The target was a HIT family protein from Nosocomiicoccus.

Target sequence: MNNELYEFIKNKDYHLIRESIYSIAILDKRPATKGHILVMPKMPIETFGDIDNKVVRGDLMALMHKVATKDMDKDYTIVCHNGESAGQTDSQVHFHFIPRDDKDNLNFDLPHDTSINVVEVLEDIKVKRAEKLK

Starting nanobody binder, numbered sequentially along the chain: EVQLVESGGGLVQPGGSLTLSCAASGFTVSDYVMAWYRQAPGKKRELVAGILPDGLTDYMDSVKGRFTISRDNAKNSVYLQMNSLRAEDTAVYYCATRSDDPNNLGLVWGQGTLVTVSS

A model of the two together, with the target as the first chain:
Amino acid sequence: MNNELYEFIKNKDYHLIRESIYSIAILDKRPATKGHILVMPKMPIETFGDIDNKVVRGDLMALMHKVATKDMDKDYTIVCHNGESAGQTDSQVHFHFIPRDDKDNLNFDLPHDTSINVVEVLEDIKVKRAEKLK
Amino acid sequence: EVQLVESGGGLVQPGGSLTLSCAASGFTVSDYVMAWYRQAPGKKRELVAGILPDGLTDYMDSVKGRFTISRDNAKNSVYLQMNSLRAEDTAVYYCATRSDDPNNLGLVWGQGTLVTVSS
């Protein structure tokens, strides 16, 4: 993975939308739609699950909510890729805020896999949880 | 008008203590993440401590156990209690928060208060 976003933060090489104590919202330099914003921690953190500090998580959520309520005019999609198989290409965790309209030609429709037994998956999860507690 | 005014800085010996104060006006401190930063001569400004609206606190590693950030909602003020001070704590200390002003895209800062730790 590259590390462009963290370097942009360090070098102040960005178009600022909003800043909080622990987080930043900037325009995406390669937007999917007009007004595409990235929201992320200022510290180098790879995935959402790696944000261990409760203060950083709380500040990030507050900034994301401010962007959602003040910087998105209508409908929007929020996306965060965590790990290479999920499409993460930058080593800095970031949330895409993508403005949407009927003509944007973006497809976020997820296929369904009817071969997955959801009840069996739940039981597998319960078994794995019990094993970890041992 | 949003304003932050720091006070309480001064000269102190190593191992001493100081309490910094940040008086806020134009907003309610308990609604915002509030923070203390510091800037030593020739260095970049660095985050020292933060406090969330719900009271959770965070500290830079070098001050953990020595510094305490706190808030007095009745006085609309934030404090930094600094104990066991060291020479490397010498800096101008700033109070900061998020701006909600569309004409100010960065943080809101106070004027700063100087702390000098010297024997």
């Amino acid at each position: 993975m590259n590390n462009e976003l963290y370097e942009f933060i360090k070098n102040k090489d960005y178009h600022l939308i909003r800043e909080s104590i622990y987080s930043i919202a900037i325009l995406d330099k390669r937007p999917a739609t007009k007004g595409h914003i990235l929201v992320m921690p200022k510290m180098p953190i790879e995935t959402f699950g790696d944000i261990d500090n409760k203060v950083v998580r709380g500040d990030l959520m507050a900034l994301m909510h401010k962007v959602a309520t003040k910087d998105m005019d209508k409908d929007y999609t929020i996306v965060c890729h965590n790990g290479e198989s999920a499409g993460q290409t930058d080593s800095q965790v970031h949330f895409h805020f993508i403005p949407r309209d009927d003509k944007d030609n973006l497809n976020f429709d997820l296929p369904h896999d009817t071969s997955i037994n959801v009840v069996e998956v739940l039981e597998d999860i319960k078994v794995k949880r019990a094993e970890k507690l041992k | 008008e949003v304003q932050l005014v720091e006070s309480g800085g001064g000269l102190v010996q190593p191992g001493g203590s100081l309490t910094l104060s940040c008086a806020a006006s134009g907003f309610t401190v308990s609604d915002y993440v509030m923070a203390w930063y510091r800037q030593a001569p020739g260095k970049k400004r660095e985050l020292v401590a933060g406090i969330l609206p719900d009271g959770l606190t965070d500290y830079m590693d070098s001050v953990k156990g020595r510094f305490t950030i706190s808030r007095d909602n009745a006085k609309n003020s934030v404090y930094l209690q600094m104990n066991s001070l060291r020479a490397e704590d010498t800096a101008v200390y700033y109070c900061a928060t998020r701006s909600d002003d569309p004409n100010n895209l960065g943080l809101v800062w106070g004027q700063g208060t100087l702390v000098t730790v010297s024997s």

All structures and effects were computed rather than measured, with each outcome drawn from a comparison of predicted interfaces.

## Mutant 1

Val33Asn replaced a CDR1 residue resting against target Ile21, Tyr22 and Asp59, and Gly50Tyr a CDR2 residue that grazed Tyr22. Applied to the starting binder, the initial reference, the pair was predicted to be highly detrimental to binding. No reliable complex emerged, perhaps because a polar amide and a bulky ring fitted poorly against the nonpolar Ile21–Tyr22 patch.

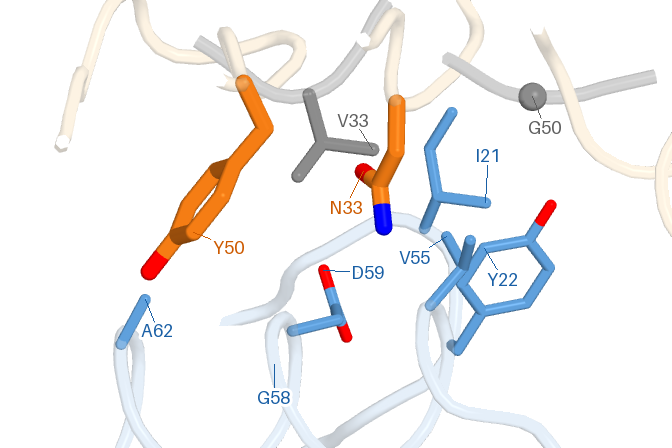
Val33Asn and Gly50Tyr, with old side chains gray, new ones orange, and target residues, including Ile21, Tyr22 and Asp59, blue. Dashes in these pictures mark polar contacts in a single prediction; the description keeps to bonds found in a majority of the models.

## Mutant 2

Val33Ala shortened the same valine, while Leu107Lys replaced a CDR3 leucine lying along target Glu19, Ser20 and Ile21. The combination was strongly unfavorable for predicted binding. The binder's placement became uncertain, and either lost packing or a partly buried lysine charge could have been responsible.

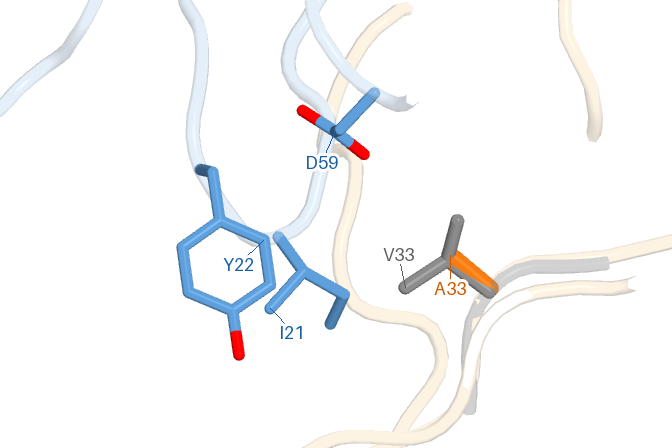
Val33Ala, overlaid on the reference pose, beside target Ile21, Tyr22 and Asp59.

## Mutant 3

Leu52Asn altered the CDR2 contact with target Val55, and Leu107Tyr the CDR3 contact with Glu19 through Ile21. The computed result was a large decrease in binding. No dependable pose was found. Asparagine is polar and tyrosine broad and rigid, so either may have substituted poorly for leucine.

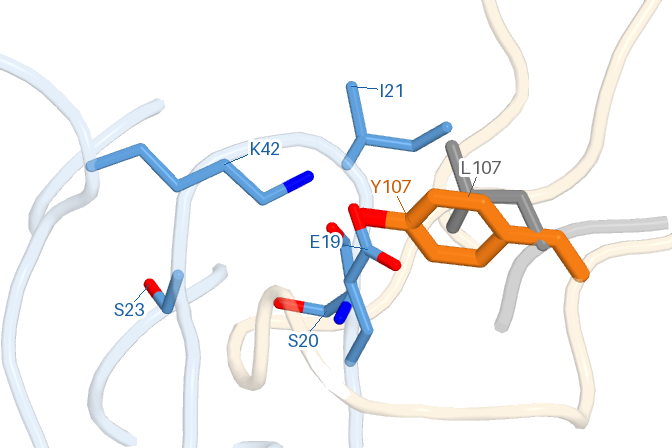
Leu107Tyr, overlaid on the reference pose, near target Glu19, Ser20, Ile21 and Lys42.

## Mutant 4

Leu52Trp enlarged the residue touching target Val55, and Thr97Ile replaced a CDR3 threonine that brushed target Ile21. For this binder, modelled association was heavily disfavored relative to the reference. Its contacts could not be assigned, although the indole may have been too large for the space beside the Val55 helix.

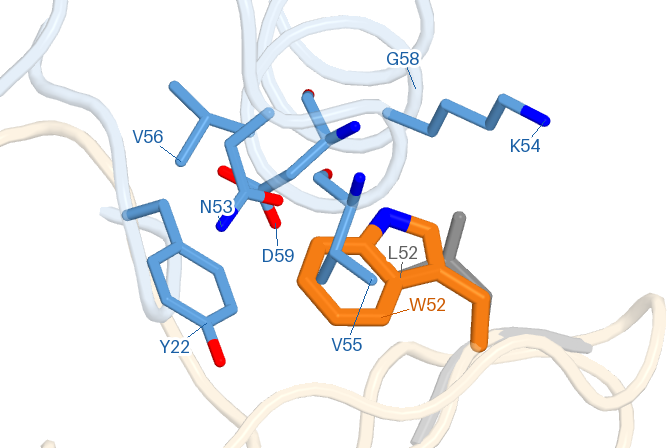
Leu52Trp, superimposed on the reference pose, near target Tyr22, Val55 and Asp59.

## Mutant 5

Ala35Asn changed a small CDR1 residue set against target Ile21, and Leu52Tyr the leucine against target Val55. Together they were predicted to be very harmful to binding. The complex was poorly defined, plausibly because of an amide pressed against isoleucine, a ring crowding the helix, or both.

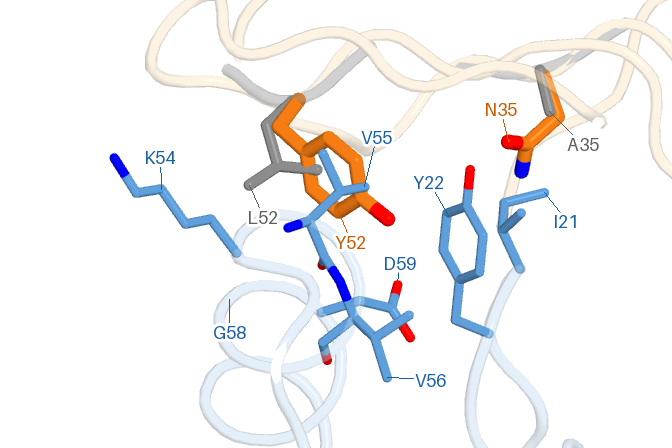
Leu52Tyr and Ala35Asn, overlaid on the reference pose, with target Ile21, Tyr22 and Val55.

## Mutant 6

Asp58Ser replaced a CDR2 aspartate that hydrogen-bonded to target Asn53 and leaned on Val55, while Leu107Arg replaced the leucine along target Glu19 through Ile21. The pair was computed to be highly unfavorable for binding. No clear binding mode remained. Serine may have fallen short of Asn53, and arginine may have sacrificed nonpolar packing.

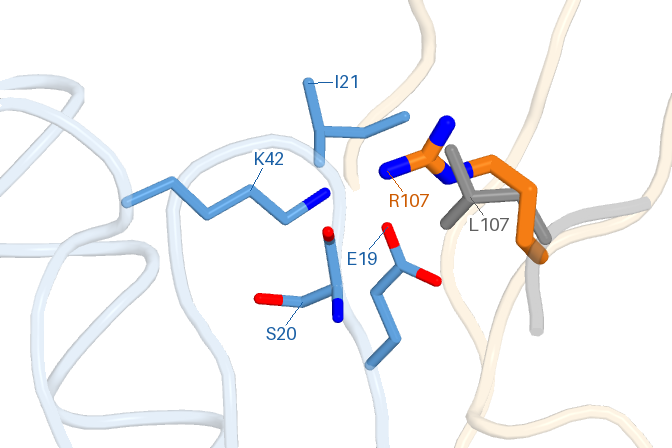
Leu107Arg, superimposed on the reference pose, near target Glu19, Ile21 and Lys42.

## Mutant 7

Arg98Asp and Asp101Thr both lay in CDR3. Arg98 had touched target Ser20 and sat near the likewise positive Lys66, whereas Asp101 had no persistent target contact. Predicted binding increased, and this mutant became the reference.

Asp98 kept the Ser20 contact and formed a salt bridge and a backbone hydrogen bond with Lys66, despite lying near the negative target Asp59. Binder Asp100 gained salt bridges to target Arg18 and Lys70, while binder Val33 lost contact with Tyr22 and Asp59. Thr101 made no steady contact. Turning repulsion into attraction at Lys66 was a likely explanation, but neither change was tested alone.

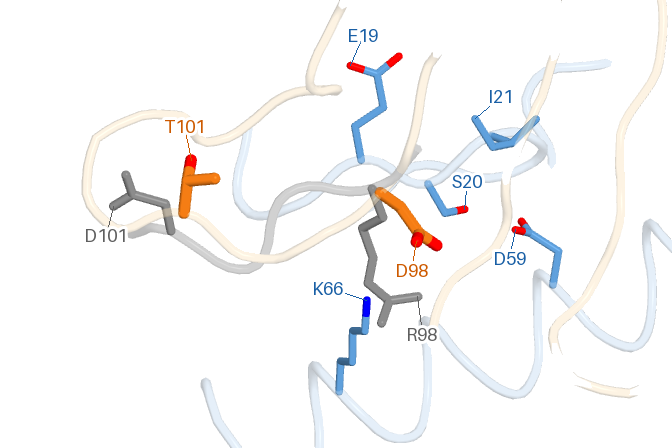
Arg98Asp and Asp101Thr with target Ser20, Asp59 and Lys66.

## Mutant 8

Asp58Arg reversed the charge of a residue that now hydrogen-bonded to target Tyr22 and Asn53 and touched Val55. Thr97Ser trimmed a marginal contact with target Ile21. Association was predicted to be far weaker than for the reference. No trustworthy pose resulted, possibly because the long arginine side chain could not accept hydrogen bonds as aspartate can.

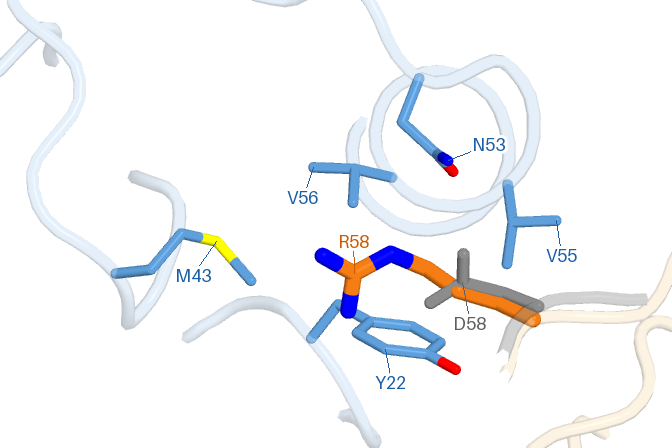
Asp58Arg beside target Tyr22, Asn53 and Val55.

## Mutant 9

Asp58Thr replaced the same hydrogen-bonding aspartate, and Ala96Tyr a CDR3 alanine that scarcely reached target Ile21. These changes were predicted to impair binding severely. The interface was unresolved. The branched, neutral threonine may have missed aspartate's partners, or tyrosine may have distorted the base of CDR3.

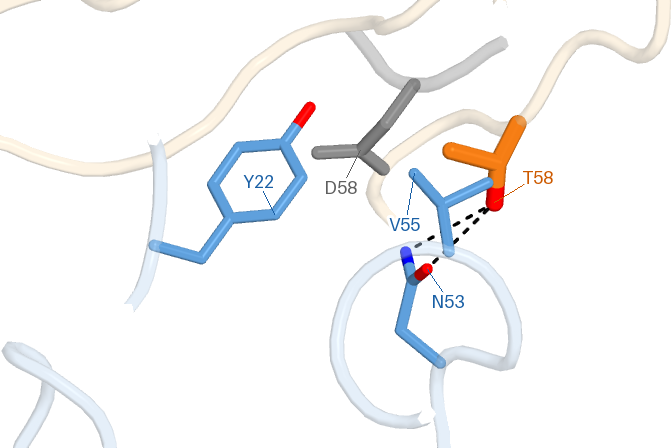
Asp58Thr beside target Tyr22, Asn53 and Val55.

## Mutant 10

Val33Gly removed a side chain still resting on target Ile21, and Asn103Asp changed a CDR3 residue without lasting target contact. The pair was favorable for predicted binding and was carried forward in the new reference.

Gly33 only grazed Ile21, and Asp103 found no steady partner. Elsewhere, binder Leu52 exchanged contact with target Gly58 for Asp59, and the binder's Leu107 backbone hydrogen-bonded to target Glu19. Binder Asp98 gave up its bonds to target Lys66 and hydrogen-bonded to the Ile21 backbone. Removing the valine may have let the loops settle differently, although the added negative charge could also have contributed.

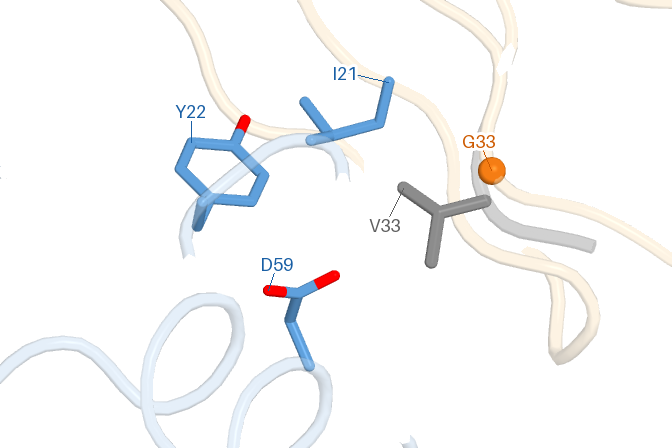
Val33Gly with target Ile21, Tyr22 and Asp59.

## Mutant 11

Leu52Thr shortened a leucine now spanning target Tyr22, Val55 and Asp59. Asp98Gly removed an aspartate that touched target Ser20 and bonded to the Ile21 backbone. The computed effect was a decrease in binding.

Thr52 reached only Val55, and Gly98 merely skimmed Glu19 through Ile21. Binder Leu56 gained contact with target Lys54, but this apparently did not offset the lost packing and hydrogen bond.

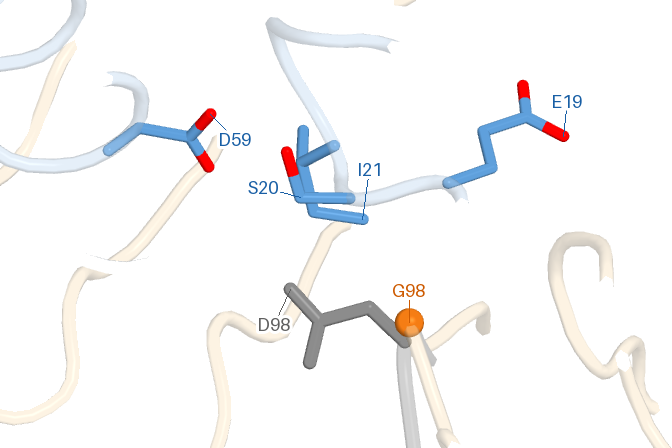
Asp98Gly with target Glu19, Ser20, Ile21 and Asp59.

## Mutant 12

Tyr32His and Gly33Ser changed CDR1 residues that lightly touched target Lys66 and Ile21, respectively. Modelled association was disfavored relative to the reference.

His32 made no stable contact, while Ser33 pressed against Ile21. Binder Leu52 lost its contact with target Asp59, Asp98 its bond to the Ile21 backbone, and Asp100 its salt bridge to Lys66. Restoring a side chain at position 33 may have undone the settling of the loops, though a role for His32 could not be excluded.

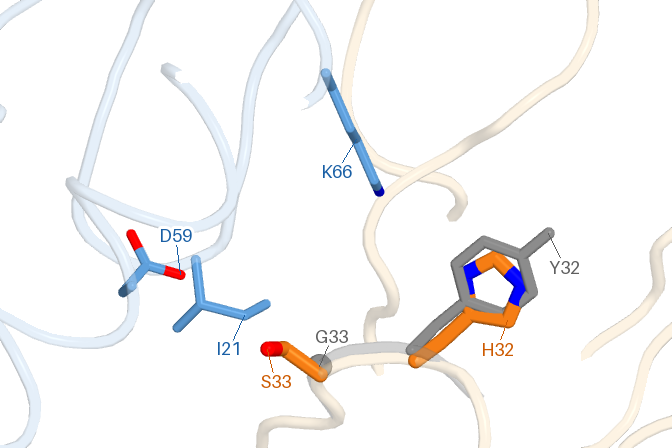
Gly33Ser and Tyr32His with target Ile21, Asp59 and Lys66.

## Mutant 13

Asp98His replaced the aspartate bonded to the target's Ile21 backbone, and Asp100Gln the one salt-bridged to target Arg18 and Lys66. In this binder, they were predicted to be highly detrimental to binding. The nanobody could not be placed reliably, consistent with CDR3 needing negative charge opposite these basic residues.

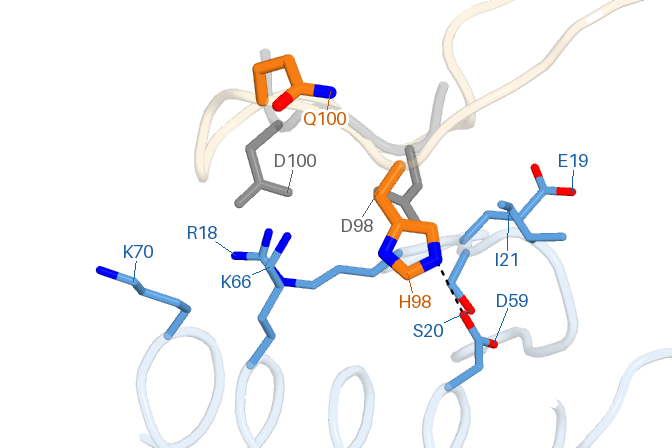
Asp98His and Asp100Gln with target Arg18, Ile21, Lys66 and Lys70.

## Mutant 14

Asp58Leu changed the partner of target Asn53 and Val55, and Asp98Gln that of target Ser20 and Ile21. The pair was strongly unfavorable for computed binding. No convincing complex formed. The leucine side chain cannot hydrogen-bond, and the longer glutamine may have been misaligned with the Ile21 backbone.

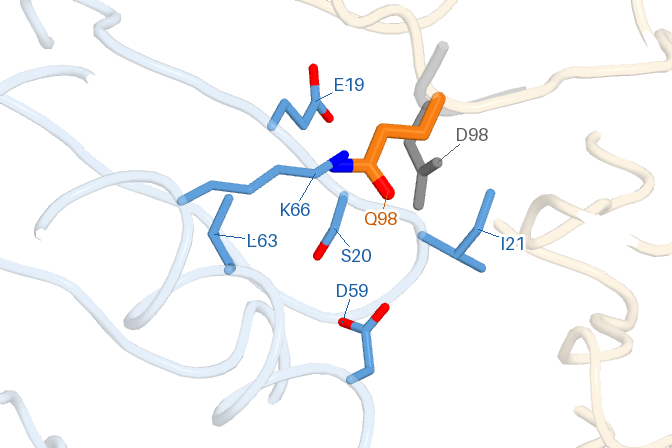
Asp98Gln near target Ser20, Ile21, Asp59 and Lys66.

## Mutant 15

Leu52Tyr replaced the leucine against target Tyr22, Val55 and Asp59, and Asp58Met the aspartate bonded to target Asn53. Predicted binding fell sharply. The binding geometry was uncertain, but crowding by the ring and loss of the Asn53 bond were both plausible causes.

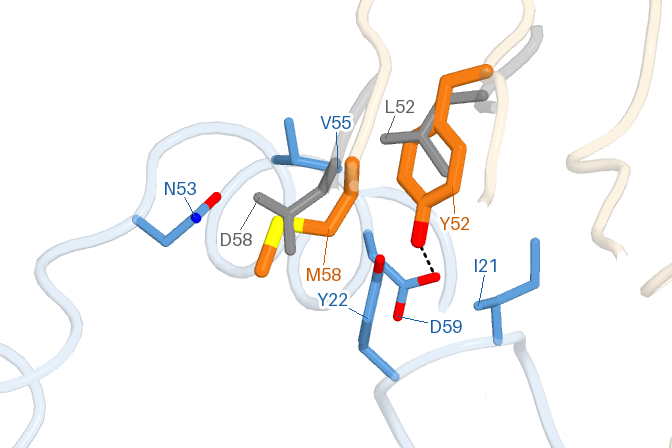
Leu52Tyr and Asp58Met with target Tyr22, Asn53, Val55 and Asp59.

## Mutant 16

Asp58Ser again shortened the partner of target Asn53. Leu107His replaced a leucine that lay against target Glu19 and Ser20 and bonded to Glu19 through its backbone. Association was predicted to be strongly disfavored relative to the reference. No settled pose emerged. Serine may have lost the Asn53 bond, and the polar imidazole may have packed less well than leucine.

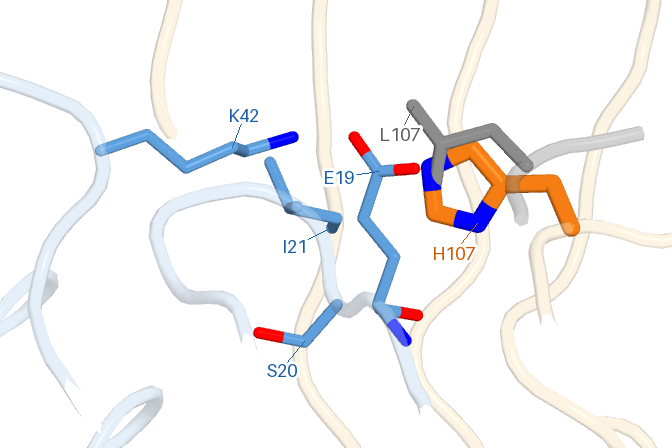
Leu107His near target Glu19, Ser20, Ile21 and Lys42.

## Final design

The best design was mutant 10, which carried Val33Gly, Arg98Asp, Asp101Thr and Asn103Asp. It had a confidently modelled interface and was predicted to bind far better than the starting nanobody.

Final sequence: EVQLVESGGGLVQPGGSLTLSCAASGFTVSDYGMAWYRQAPGKKRELVAGILPDGLTDYMDSVKGRFTISRDNAKNSVYLQMNSLRAEDTAVYYCATDSDTPDNLGLVWGQGTLVTVSS

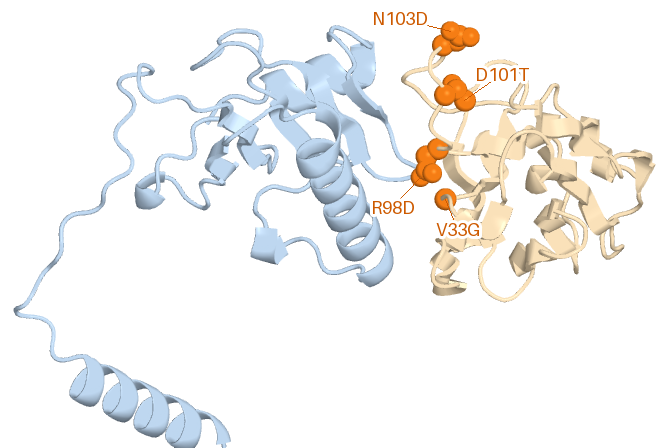
The final complex, with the target pale blue, the binder pale orange, and side chains differing from the start as orange spheres.

The predictions favored aliphatic side chains against the target's Leu16–Tyr22 segment and Val55 helix. Binder Ala35 and Leu47 covered Ile21, Leu47 and Leu52 met Tyr22, and Leu52 also reached Val55 and Asp59. Binder Leu105 rested on Leu16 and Leu107 on Glu19 and Ser20, and both backbones bonded to Glu19. Around this packing, the predictions favored binder aspartates: Asp58 for target Asn53, Asp98 for the Ile21 backbone, and Asp100 for Arg18 and Lys66. Glycine at binder position 33 appeared to leave room for this arrangement.

The predictions disfavored mutants with aromatic or polar replacements for Leu52, basic or aromatic replacements for Leu107, any tested substitute for Asp58, or a positive or neutral residue in place of Asp98. Because all changes came in pairs, these preferences at individual positions remained inferences.